The target is the putative esterase YcpF (UPF0227 family) from Flavobacteriaceae.

Target sequence: MALNNVLYIHGFNSGKGKKVTTLQNEGYTVFCPQLKNNVKEDLLTLENLIKKENIQSIIGTSLGGYYGLILSQFFKQKDYYLINPSYKPYITLKKHLGETLENFKTSEKFKVNKEFIEGLKEVQPEIKNVPLAVINFYIGTNDEVLDYKEFTNDLLSLQKPLNIFKEQQDHRFQDISLVVKHLNKKQ

Starting minibinder sequence: MTRRERLDRERRRLGLSAGFVAFGAARVLARLRRRELGPDAPDSEVDRARPRSEEEYLDLAFAFLDAYARVRARGIDPGDDLDVLDD

The two are predicted to dock like this:
Amino acid sequence: MALNNVLYIHGFNSGKGKKVTTLQNEGYTVFCPQLKNNVKEDLLTLENLIKKENIQSIIGTSLGGYYGLILSQFFKQKDYYLINPSYKPYITLKKHLGETLENFKTSEKFKVNKEFIEGLKEVQPEIKNVPLAVINFYIGTNDEVLDYKEFTNDLLSLQKPLNIFKEQQDHRFQDISLVVKHLNKKQ
Amino acid sequence: MTRRERLDRERRRLGLSAGFVAFGAARVLARLRRRELGPDAPDSEVDRARPRSEEEYLDLAFAFLDAYARVRARGIDPGDDLDVLDD
């Protein structure tokens, strides 16, 4: 039987990597577009893929997790797997404003600009509107980049059932075996 | 009351965040650009479009809210709506 198609949303300053290969080795067809750091354009790219490729499973890491939260409000009948999701990237990425960063995967350069930071803030979700029932959250408790506690506390404050899975992993969250287990179960 | 204030009141009445409406407006603009440029235009040219003014943004946002309300009344997921601009 054919497996559901997967959309993988990579994090800031990153791209296709080992996690996509892991998913492909499990037999999944994985779409992982290289995002261009134009917030609304990137969200439209992701939306177009979800429709065009009949995506059922959305995996997002860090900034890709933030995009996953936004997309979940528009596609409430998909399954979401959000790994070390960024909660307020317009705050946490602000320290890079004016810096030129080399992409970890493509070596392309991007100057972090006010337009990108403001674009992130403009599309921010209100957590009470996120369809929590269709989202699994995977939290690396040793995450050295993001402090997950504000996010998880805000989720808990809604007093709704939550799918939060904590593991002793860093920001990279290299071992996605639990994500794969949960993804396989939805097939 | 300003147009911006009316927009905020309407989105709150519908239970929508400002961010949801902001991306909704971007979807409307992209569809308008697709109609203008044709079905074969590159997605990047369509999806890169931005409102040229606050008034153009508000036009797009209100168009989105109107379409959203109709789609929601029909029980269709807004991400799957096919005819946002036909009405």

All structures here are predicted, and every verdict on binding is computed from the modelled interface rather than measured.

The first mutant, G79F, is strongly disfavored by the calculation. In the parent sequence, the best design so far, this binder loop glycine hydrogen-bonds through its backbone to target K51 and the backbone of target F74. With phenylalanine, the binder cannot be placed reliably, perhaps because the ring crowds a closely fitting loop.

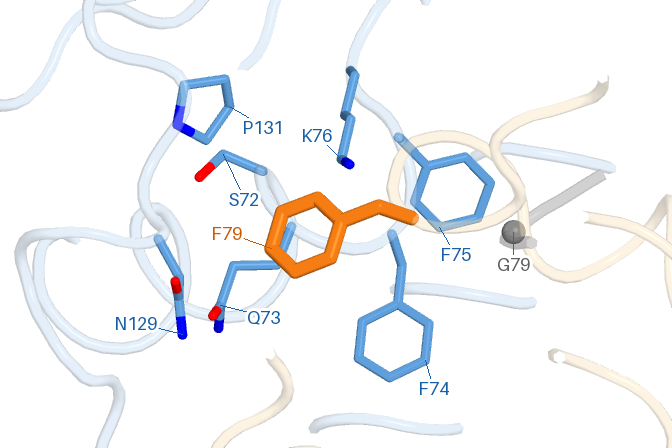
G79F is overlaid on the parent pose near target Q73, F74, F75 and K76, with the old residue gray, the new one orange and the target's residues blue. Dashes in these pictures mark polar contacts in a single prediction; only those that persist from model to model count as bonds in the text.

L16F ranks worse than the parent sequence. The loop leucine only grazes target N129, and the phenylalanine finds no lasting contact. So small a change at the interface does not readily explain the decline.

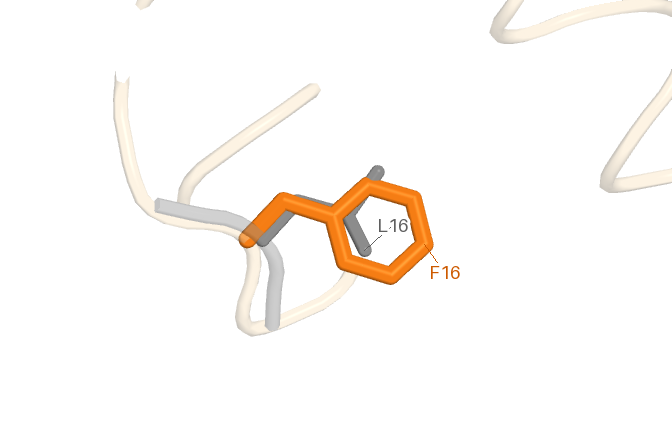
L16F is shown with no target residue near enough to draw.

D80P leaves the ranking essentially unchanged. The loop aspartate brushes target F75, whereas proline rests against that ring and forms a backbone hydrogen bond to target K51. Added contacts need not improve a design, and D80 is retained.

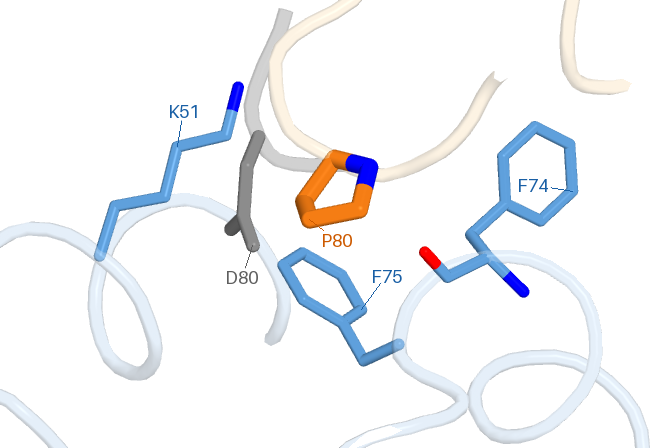
D80P is shown with target K51, F74 and F75.

R27H+R50M is computed to be very unfavorable. Binder R27, in helix 2, lies against target F74 and forms a salt bridge with E47. Binder R50, in a loop, hydrogen-bonds to target N38 and pairs with E115. The mutant has no dependable pose. Losing both salt bridges is a plausible cause, but the two effects cannot be separated.

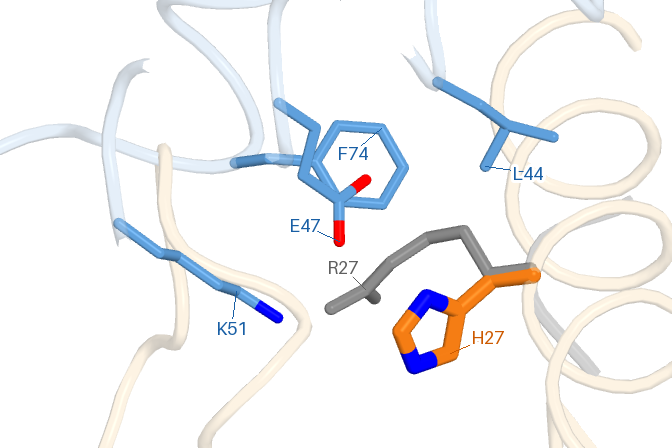
R27H is overlaid on the parent pose beside target L44, E47, K51 and F74.

F20I+D80A ranks far worse. In helix 2, isoleucine still meets target Q73 and F74, while the loop alanine trades a glancing contact with target F75 for packing against Q77. Elsewhere, binder A22 and A30 lose contact with target E122 and L44, respectively. Replacing a flat ring with a branched side chain may shift the helix, although D80A could also contribute.

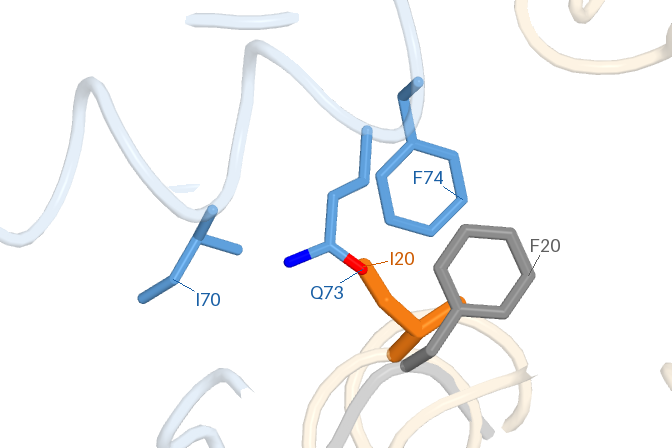
F20I is shown with target I70, Q73 and F74.

The calculation strongly disfavors G19R. This helix 2 glycine lies just within reach of target E122, V123 and Q124, and the arginine mutant has no convincing placement. There is probably too little room for a long side chain, so a residue with scant contact may still matter.

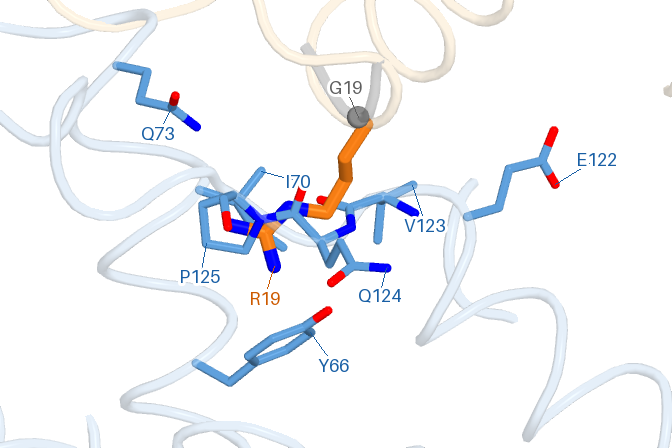
G19R is overlaid on the parent pose near target E122, V123 and Q124.

R27L ranks far below the parent sequence. Leucine keeps the contact with target F74 and reaches L44, but cannot form arginine's salt bridge with target E47. Binder R31 pairs with E47 instead, without rescuing the design. This suggests that the charge is most useful at position 27, even with the like-charged target K51 nearby.

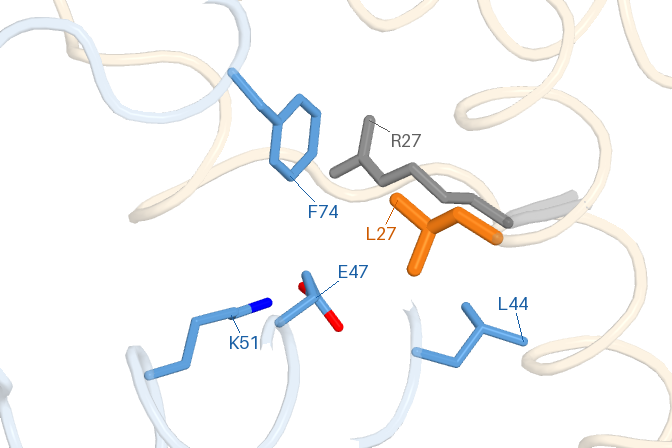
R27L is shown with target L44, E47, K51 and F74.

G19W+A26V is computed to be highly unfavorable. Both substitutions enlarge small residues of helix 2, where G19 skirts target E122 to Q124 and A26 sits against target K40. No trustworthy pose emerges. Crowding at position 19 would agree with G19R, but the valine may share the blame.

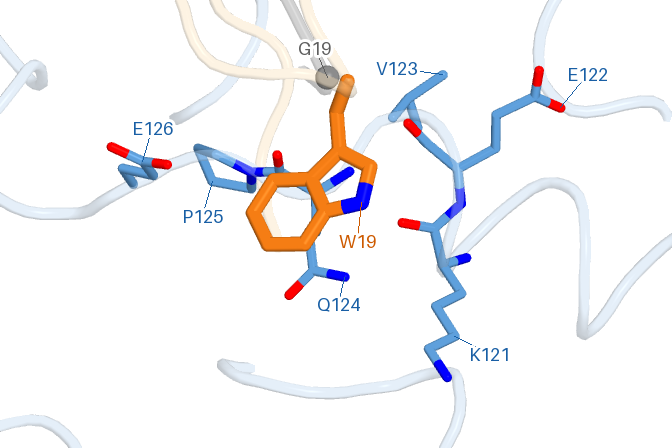
G19W is overlaid on the parent pose beside target K121 through E126.

R27A is heavily disfavored by the calculation. Alanine lacks both the charge that pairs with target E47 and the long chain that lies against F74, and the binder's placement becomes uncertain. Since leucine also fares badly, hydrophobic contact alone seems insufficient here.

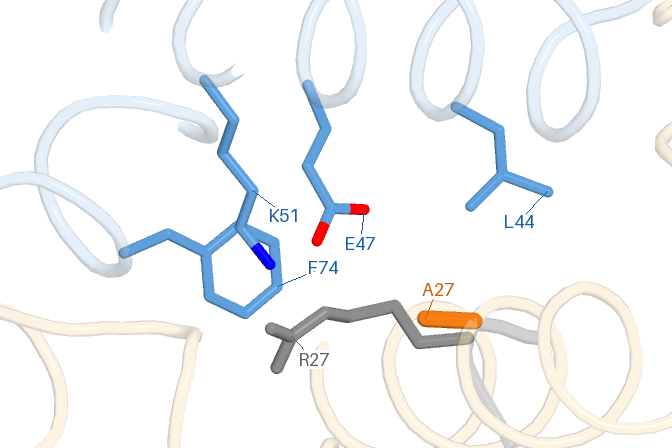
R27A is shown with target L44, E47, K51 and F74.

P78Q is computed to be neutral. The loop proline has only a marginal contact with target F74, while glutamine lies along target K76 and hydrogen-bonds to it. The new bond may do little more than replace bonds to water. The starting design remains the parent sequence.

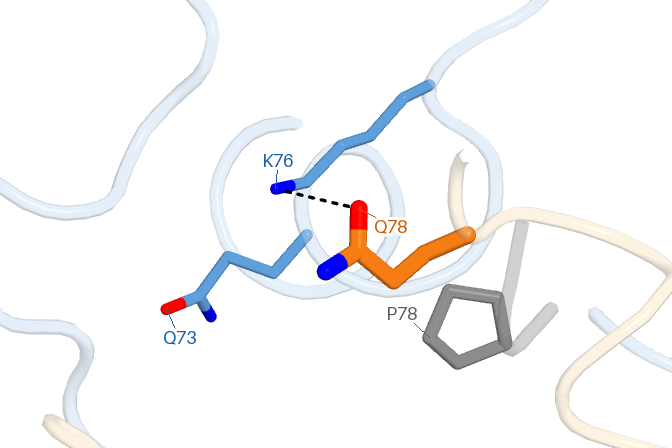
P78Q is shown near target Q73 and K76, with the parent binder overlaid on the mutant's pose.

S44E+D47F is favored by the calculation. Both positions lie in binder helix 3. Serine only skims target K36 and E41, whereas the longer glutamate forms a salt bridge with K36. Phenylalanine gives up aspartate's hydrogen bond to target N48 but spreads across E41, L44, T45 and N48. In addition, binder D43 now hydrogen-bonds to target N48, and binder D77 forms a salt bridge with target K76. Broader packing and better charge pairing could both contribute, as neither substitution is tested alone. Both enter the parent sequence.

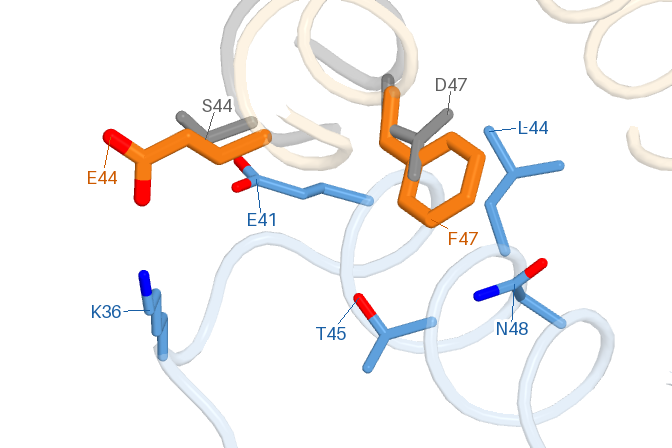
S44E+D47F is shown with target K36, E41, L44, T45 and N48.

S17Y+R50S ranks worse than this new parent. Binder S17, in a loop, touches target E126, and tyrosine extends that contact to Q73, Q124, P125 and N129. However, serine at position 50 loses the hydrogen bond to target N38 and finds no steady partner, and the salt bridge from binder D77 to target K76 disappears. These losses may outweigh the added packing, or the tyrosine may itself be harmful.

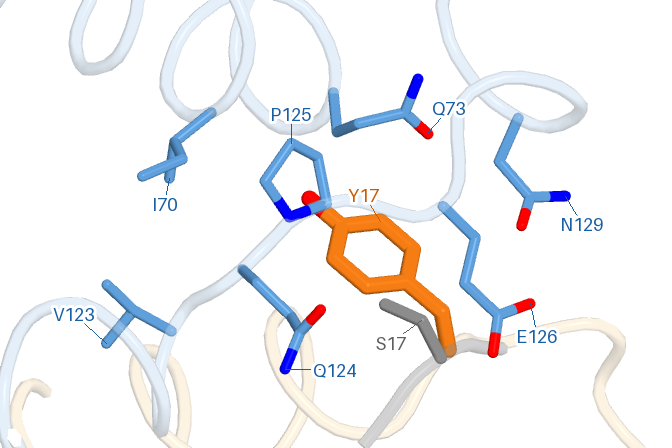
S17Y is shown with target Q73, Q124, P125, E126 and N129.

F20Y is computed to be favorable. Tyrosine preserves the aromatic ring and meets the same target residues, Q73 and F74. Elsewhere, binder G79 gains a backbone-to-backbone hydrogen bond with target K76, and binder R31 approaches the like-charged target K51. The hydroxyl has no evident partner, so the local contacts do not explain the gain, though a small adjustment of the pose might. F20Y is carried forward.

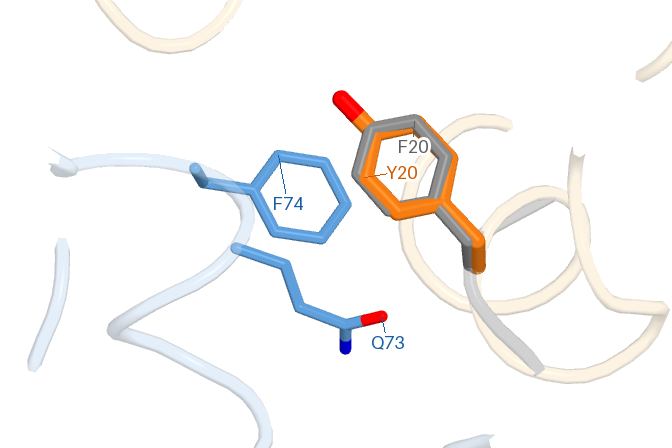
F20Y is shown with target Q73 and F74.

E44P ranks far worse. Binder E44 pairs with target K36 despite lying near the acidic target E41, and with proline no reliable complex is predicted. Proline removes the charge and restricts the backbone, so it may both cost the salt bridge and disturb helix 3.

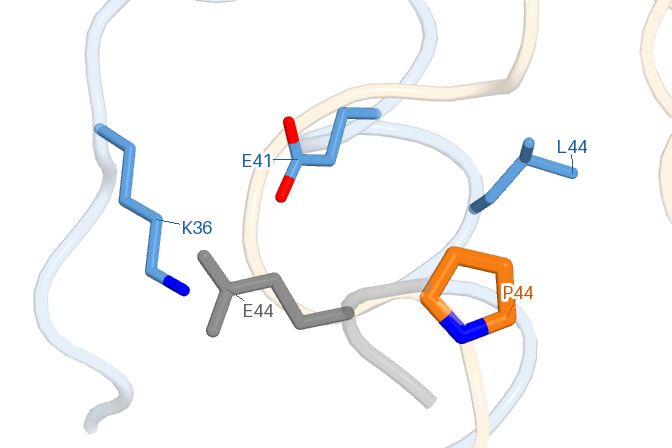
E44P is overlaid on the parent pose near target K36, E41 and L44.

G79N ranks about level with the parent sequence. Asparagine keeps the backbone bond to target K76, hydrogen-bonds to the backbone of Q73 and nestles against Q73, F74 and K76. Glycine is thus not essential: the loop seems to accept a modest polar side chain, although it did not accept phenylalanine in the starting design. G79 is retained.

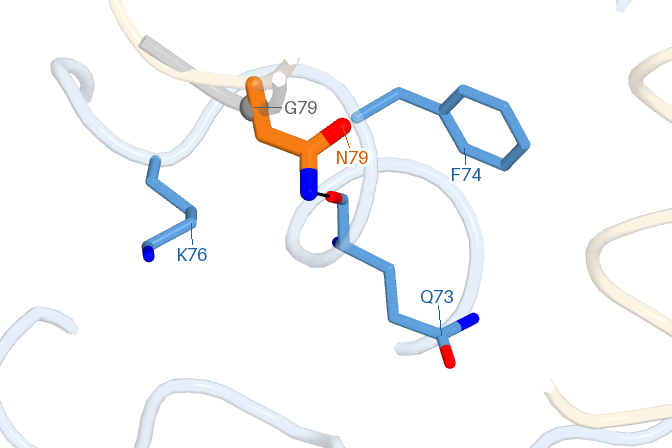
G79N is shown with target Q73, F74 and K76.

The best design overall is F20Y+S44E+D47F, which ranks far better than the start and has a confidently predicted interface.

Final sequence: MTRRERLDRERRRLGLSAGYVAFGAARVLARLRRRELGPDAPDEEVFRARPRSEEEYLDLAFAFLDAYARVRARGIDPGDDLDVLDD

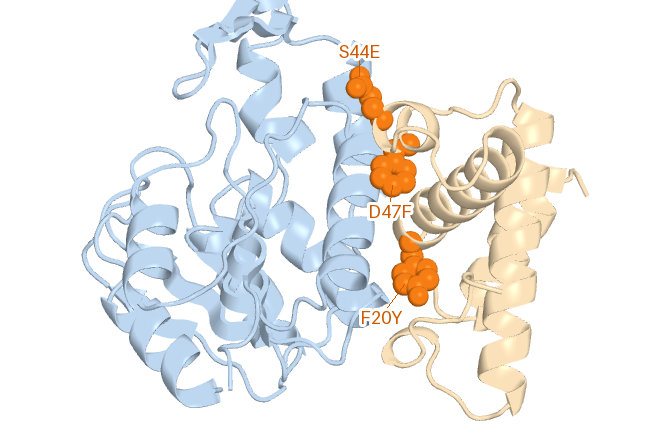
The final complex is shown with the target pale blue, the binder pale orange and the side chains of F20Y+S44E+D47F as orange spheres.

The predictions favor a binder that covers the target's hydrophobic surface around L44 and F74 with aromatic side chains. Binder Y20, F23 and F64 gather at target F74, while binder F23 and F47 cover L44. Tyrosine is preferred to phenylalanine at position 20. Small residues line the rest of this face of helix 2, with G19 best left as glycine and A22, A26 and A30 resting against the target.

Around that packing, the predictions favor complementary charges and hydrogen bonds. The clearest case is binder R27 opposite target E47. Binder E44, favored together with F47, pairs with target K36, and binder D77 and D86 pair with target K76 and K51. Binder D43 and R50 hydrogen-bond to target N48 and N38. The changes to avoid are loss of arginine at 27, large side chains at 19, phenylalanine at 16 or 79, and proline at 44. The extra loop contacts tried at positions 78 to 80 bring no computed advantage.